The target is a DUF3168 domain-containing protein from the FCB group.

Target sequence: MTALEKFQAERSRISEALNLAGVAETLYNKDNIPKNLPCAILILDSETGKHGTSRQYVDTDIAWTVFLIVNAHNVTDPDSELYTLKEKFRSYYQKLMNRDLPSIEFYTSRVDGTRLVRIAKIDLLKSGTGAGS

Starting minibinder: SPSRRELAERTRRALGEARRLGGEDAETIAEMFEAWLKRLASNPGVDLDALWNLFRPARDQLREEIRAAQQ

The predicted pose of the binder on its target:
């Protein structure tokens, strides 16, 4: 499997876990304005080479960042919605990637300067246990 | 890569296995298989290679769980 094929397969699996969890759309650029909520933004964060691997077959660990975004305007309990979405994502992500979610930050923000949202920022780091497939 | 018919058949078989195994983890896997079967049935333009690359790791996970249950 080439490095490009690995990138494409991982992004596809993470995007599928997001789709199964119930996001209305997945964006791949932070500057894109979501049309529908809940949504996700999936960003390539970093890549780390493995020590002693063959140069012919690149064996790397790719780190991704996911932002889960739910509407918070005129919503009674946006944190409950966000946590439910995160738990669904975690469940499908674990089955497709054989990894757990290592750390999550929650915060409030605005989309397009107007729509109040709650966000989960998830760093999908390759931990010492991230030896999926 | 398998054809649409082959992928659907493999996914249906795996769904049956997941339902027979039971438990929370197998049910999560079954939900994924059900979603992919619906997508295969309803979307003639589905990217079969992409779906195959999603199915394989889920099927491998299920096989490990079946193996563990059998000792």
């Amino acid at each position: 499997m080439t490095a490009l094929e690995k990138f494409q397969a991982e992004r596809s699996r993470i995007s599928e876990a997001l789709n199964l969890a119930g996001v209305a759309e997945t964006l791949y650029n932070k500057d894109n304005i979501p049309k529908n909520l809940p949504c996700a933004i999936l960003i390539l964060d970093s890549e780390t080479g493995k020590h002693g691997t063959s140069r012919q077959y690149v064996d790397t660990d790719i780190a991704w960042t996911v932002f889960l975004i739910v509407n918070a305007h005129n919503v009674t309990d946006p944190d409950s919605e966000l946590y439910t979405l995160k738990e669904k994502f975690r469940s499908y992500y674990q089955k497709l990637m054989n990894r757990d979610l290592p750390s999550i930050e929650f915060y409030t923000s605005r989309v397009d300067g107007t729509r109040l949202v709650r966000i989960a920022k998830i760093d999908l780091l390759k931990s010492g246990t991230g030896a999926g497939s | 890569s398998p054809s649409r018919r082959e992928l659907a058949e493999r996914t249906r078989r795996a769904l049956g296995e997941a339902r027979r195994l039971g438990g929370e983890d197998a049910e999560t896997i079954a939900e994924m298989f059900e979603a992919w079967l619906k997508r295969l049935a309803s979307n003639p333009g589905v990217d079969l290679d992409a779906l195959w690359n999603l199915f394989r790791p889920a099927r491998d996970q299920l096989r490990e769980e079946i193996r563990a249950a059998q000792q």

Every structure and binding effect described here is computed, not measured.

Is the binder predicted to bind better with T11V?

Result: No, about the same. Neither threonine nor valine at this helix 1 position keeps a steady contact with the target. The starting design remains the running best.

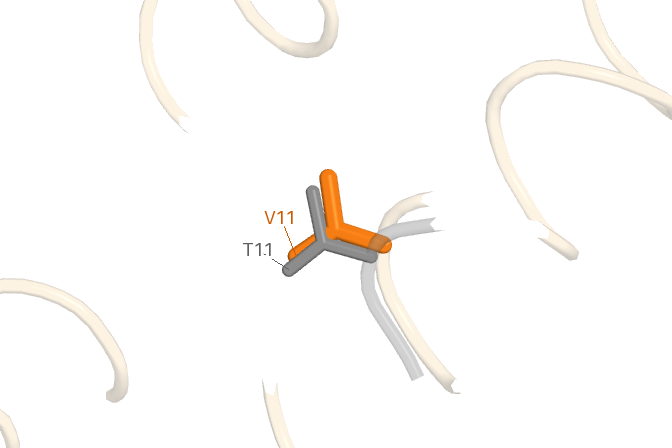
T11V, with no target residue close enough to draw; close-ups show old side chains in gray, new ones in orange and target residues in blue. In every panel, a dashed line is a polar contact in that particular model; the text counts only contacts that most of the models share.

Does E31A/M32R leave predicted binding intact?

Result: No, it impairs binding severely, and no reliable complex emerges. On binder helix 2, E31 hydrogen-bonds to target Y92, while M32 nestles among target L20, Y92, K95 and L96. Alanine cannot make that bond, and arginine brings charge to a largely greasy patch; either could be responsible.

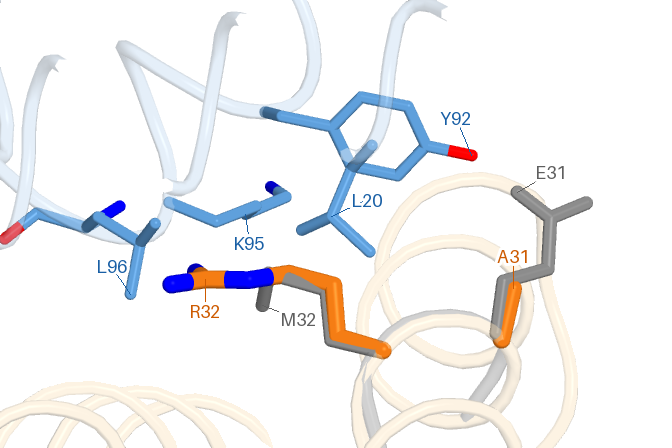
E31A/M32R overlaid on the earlier pose, with target L20, Y92, K95 and L96.

Is W36Y/N53D likely to make the binder stickier?

Result: No, likely far less sticky. Helix 2's W36 lies against target E16 and L96 and hydrogen-bonds to E16; tyrosine keeps only the E16 packing. Binder T28 also loses its packing against target S91. These losses may outweigh the new salt bridge from helix 3's D53 to target R13.

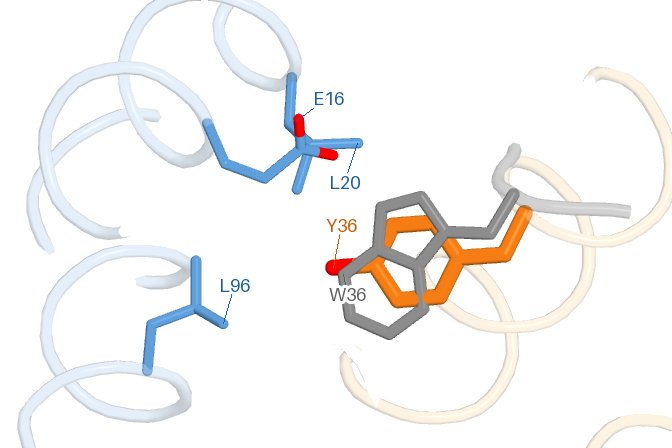
W36Y with target E16, L20 and L96.

What is the predicted verdict on E31Q/P57V: help, hindrance or neither?

Result: A major hindrance, leaving the binder's placement uncertain. The mutations alter E31's bond partner role with target Y92 and the helix 3 proline that rests against target R13. Lost charge or valine's branched shape could matter, but the pair cannot separate them.

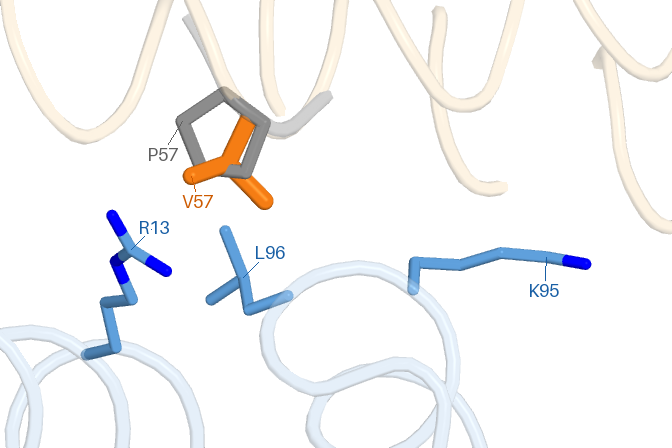
P57V overlaid on the earlier pose, with target R13, K95 and L96.

Does modelled binding improve with R39G/L54Q?

Result: No, it is far worse, with no dependable pose. Helix 2's R39 forms a salt bridge with target E16, and helix 3's L54 leans on target R13 and E16. Glycine removes the bridge and tends to loosen helices, while glutamine makes a hydrophobic contact polar.

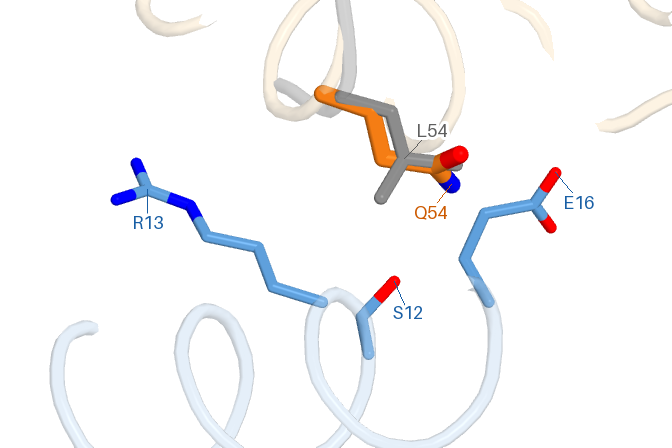
L54Q overlaid on the earlier pose, with target S12, R13 and E16.

Is binding expected to survive D25Y/M32Y?

Result: No, it suffers badly, and the docking becomes unreliable. Tyrosine cannot reproduce the salt bridge between helix 2's D25 and target K95. Its rigid ring may also fit poorly where flexible M32 sits, between target L20 and Y92.

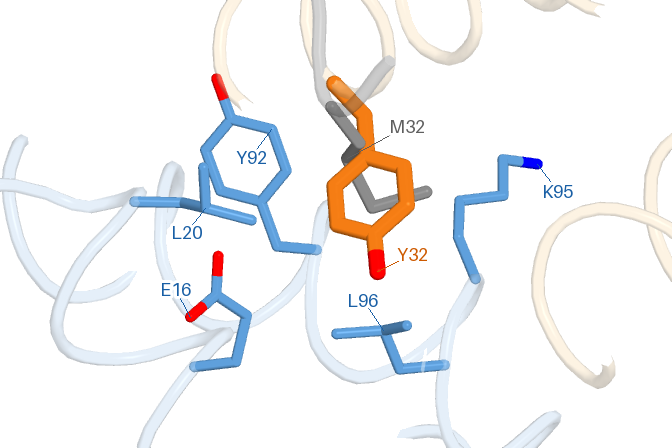
M32Y overlaid on the earlier pose, with target E16, L20, Y92, K95 and L96.

Is I29M/R39N likely to tighten the binder's grip?

Result: No, the grip is likely much weaker, and no convincing complex forms. Helix 2's I29 rests against target K95. Methionine stays hydrophobic there, whereas short, neutral asparagine cannot replace R39's salt bridge to target E16, although neither mutation is tested alone.

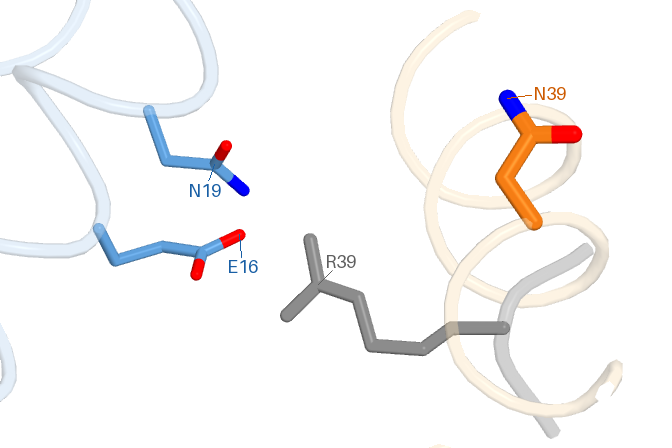
R39N overlaid on the earlier pose, with target E16 and N19.

Would R39N/L54N help predicted binding, hinder it, or neither?

Result: It hinders greatly, again without a trustworthy pose. As in round 5, the binder gives up both its salt bridge to target E16 and the leucine against R13 and E16. Small polar side chains seem poor substitutes for this pair.

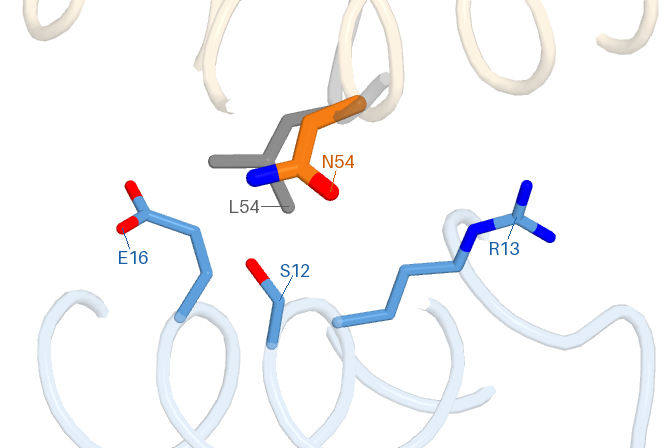
L54N overlaid on the earlier pose, with target S12, R13 and E16.

Is the binder predicted to bind better with D60R?

Result: Yes, better. On helix 3, D60 has no lasting target contact, and arginine lands near the like-charged target R13, which does not explain a gain. The benefit may be indirect: binder N53 now touches target A9 and gains backbone-mediated hydrogen bonds with A9 and R13. D60R joins the running best.

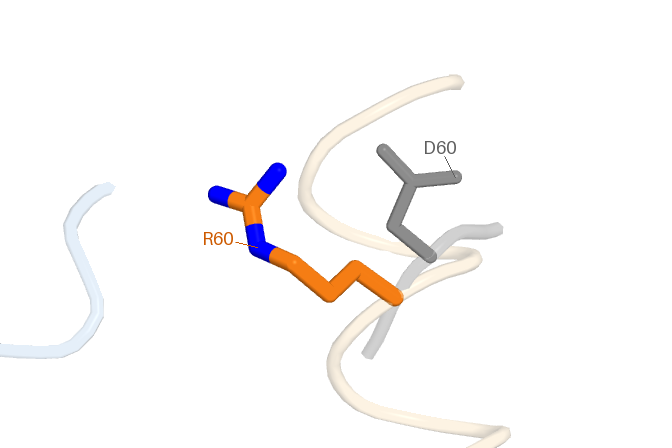
D60R, with no target residue close enough to draw.

Does I29F/R39Q leave predicted binding intact?

Result: Yes, essentially untouched. Phenylalanine lies against target K95 as isoleucine does. Glutamine drops the salt bridge to target E16, and binder Q61 loses a hydrogen bond to target N98. The larger ring might compensate, but that is unproven. Neither mutation is kept.

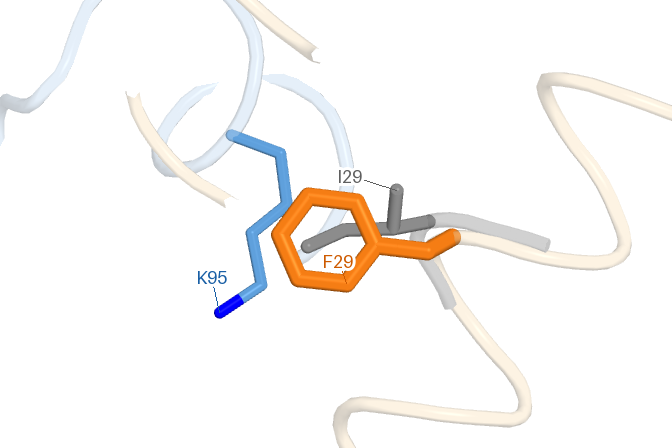
I29F with target K95.

Is N53D/Q61A likely to make the binder stickier?

Result: Yes, likely stickier, though the contacts do not show why. D53 keeps only a backbone hydrogen bond with target R13 and lets go of A9. Helix 3's A61 still touches target K95 but loses glutamine's contacts with N98, and binder T28 leaves K95. Aspartate's charge may suit R13, but the credit is shared, and both mutations enter the running best.

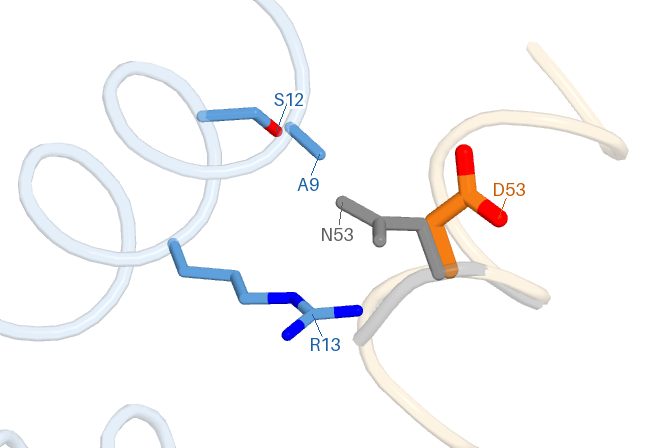
N53D with target A9, S12 and R13.

What is the computed verdict on T28I/L54S: help, hindrance or neither?

Result: A serious hindrance, with the binding position left in doubt. Helix 2's T28 fits against target S91 and Y92, where isoleucine adds bulk and removes a hydroxyl. Serine offers little of L54's greasy surface to target R13 and E16.

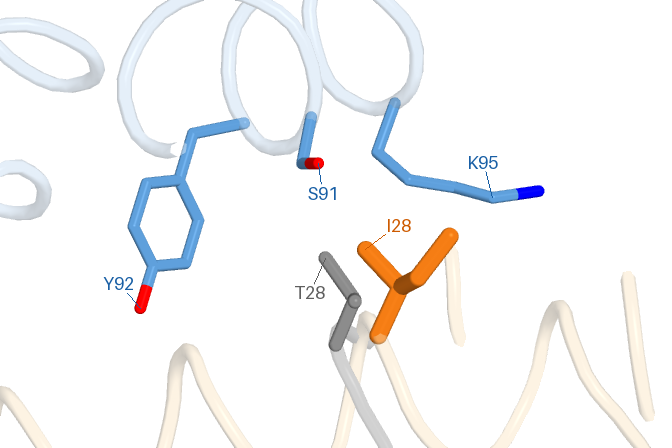
T28I with target S91, Y92 and K95.

Does modelled binding improve with R39Q?

Result: No, it is far worse, and no reliable pose remains. This lone mutation suggests that the salt bridge to target E16 matters in the running best. Round 10 tolerates the same glutamine alongside F29, before N53D/Q61A, so its importance apparently depends on the surrounding sequence.

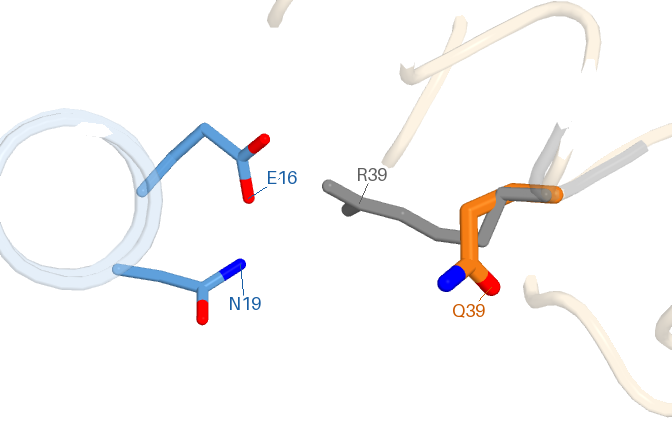
R39Q overlaid on the earlier pose, with target E16 and N19.

Is binding expected to survive D25R/A35Q?

Result: No, it deteriorates sharply, with no credible docking. Arginine replaces D25's attraction to target K95 with likely repulsion. Helix 2's A35 only grazes target L20, but glutamine could crowd that spot.

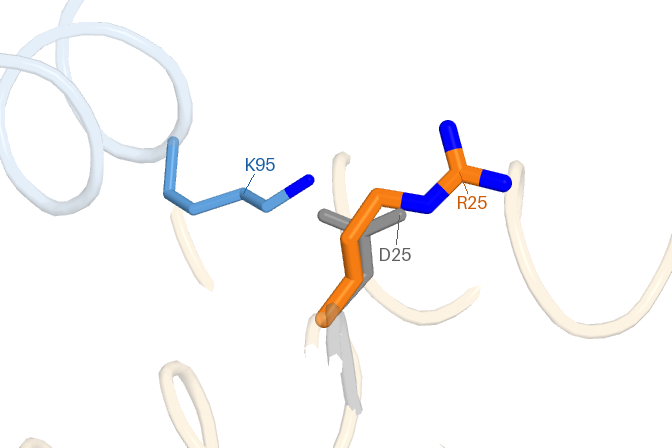
D25R overlaid on the earlier pose, with target K95.

Is P57A/E64R likely to tighten the binder's grip?

Result: Yes, it is likely tighter. Helix 3's E64 hardly reaches target N98, whereas arginine lies against it and hydrogen-bonds to it. A57 keeps proline's contact with target L96, gives up R13, and may regularize the helix. Binder L54 now reaches L96 and T28 bonds to target S91, although R60 again approaches R13. Both mutations join the running best, their contributions unresolved.

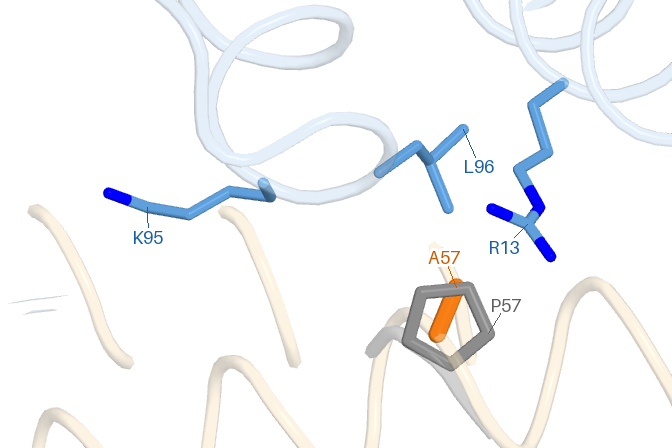
P57A with target R13, K95 and L96.

Would D53E help predicted binding, hinder it, or neither?

Result: Neither, really. In the running best, D53 forms a salt bridge with target R13; the longer glutamate holds no steady contact. The T28 bond to target S91 and L54's contact with L96 also disappear, perhaps offset by binder R64 bonding to target K95's backbone. Aspartate stays.

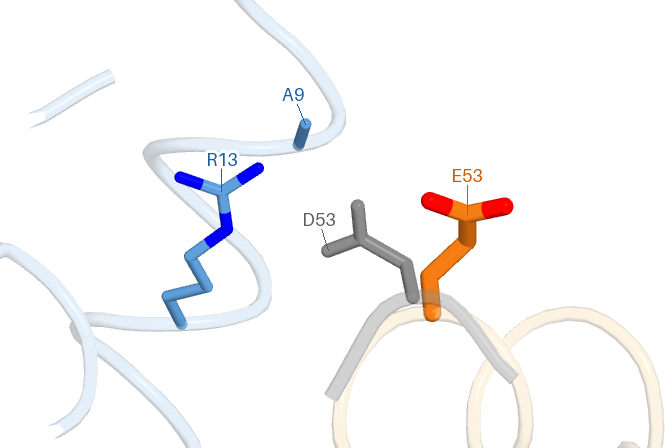
D53E with target A9 and R13.

Is the binder predicted to bind better with A50P/E65D?

Result: No, about the same. On helix 3, proline skims target S12 just as alanine does, and D65 preserves E65's salt bridge to target K95. Binder T28 loses its bond to target S91 at no evident cost. The running best is unchanged.

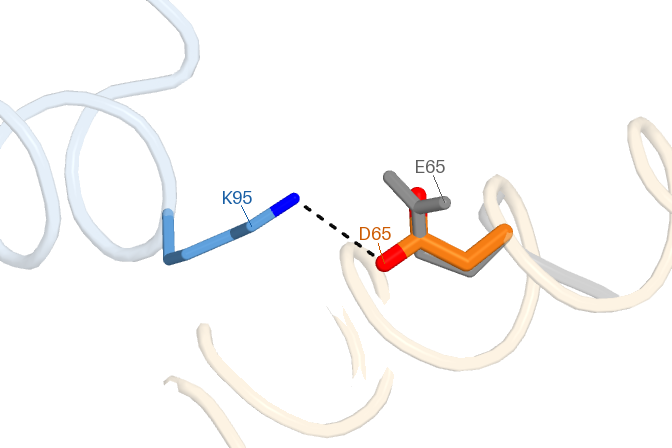
E65D with target K95.

Does A50S leave predicted binding intact?

Result: Yes, essentially untouched. Serine turns a glancing contact with target S12 into a hydrogen bond, which may be worth little at an edge where water competes. It is not carried forward.

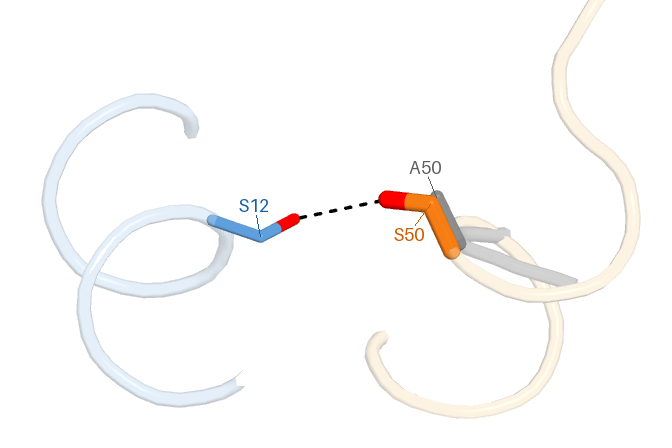
A50S with target S12.

The overall best is the round 15 design, carrying N53D/P57A/D60R/Q61A/E64R. It is predicted to bind far better than the start, with a confidently modelled interface.

Final sequence: SPSRRELAERTRRALGEARRLGGEDAETIAEMFEAWLKRLASNPGVDLDALWDLFRAARRALRREIRAAQQ

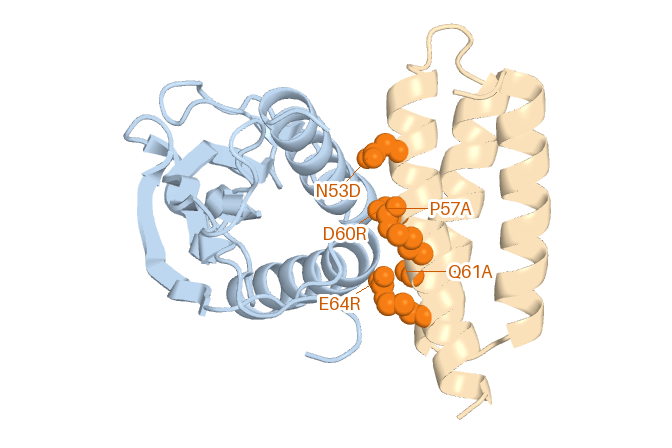
The whole final complex, with the target pale blue, the binder pale orange and side chains that differ from the start as orange spheres.

The predictions favor a hydrophobic center on binder helices 2 and 3: flexible M32 against target L20, Y92, K95 and L96, large W36 against E16 and L96, and L54 against R13, E16 and L96. Around it they favor complementary charges, with acids at binder 25 and 65 for target K95, R39 for E16 and D53 for R13. Binder T28 and E31 offer hydrogen bonds to target S91 and Y92, while position 29 suits a hydrophobic side chain beside K95.

Along helix 3, the predictions favor small A57 and A61, a long R64 reaching target N98, and R60, whose benefit appears indirect. Binder positions 11 and 50 tolerate the substitutions tried. They disfavor removing R39's charge, making L54 polar, shrinking W36, putting charge or a ring at 32, and losing the acid at 25, though all but the first of these warnings rest on paired mutations.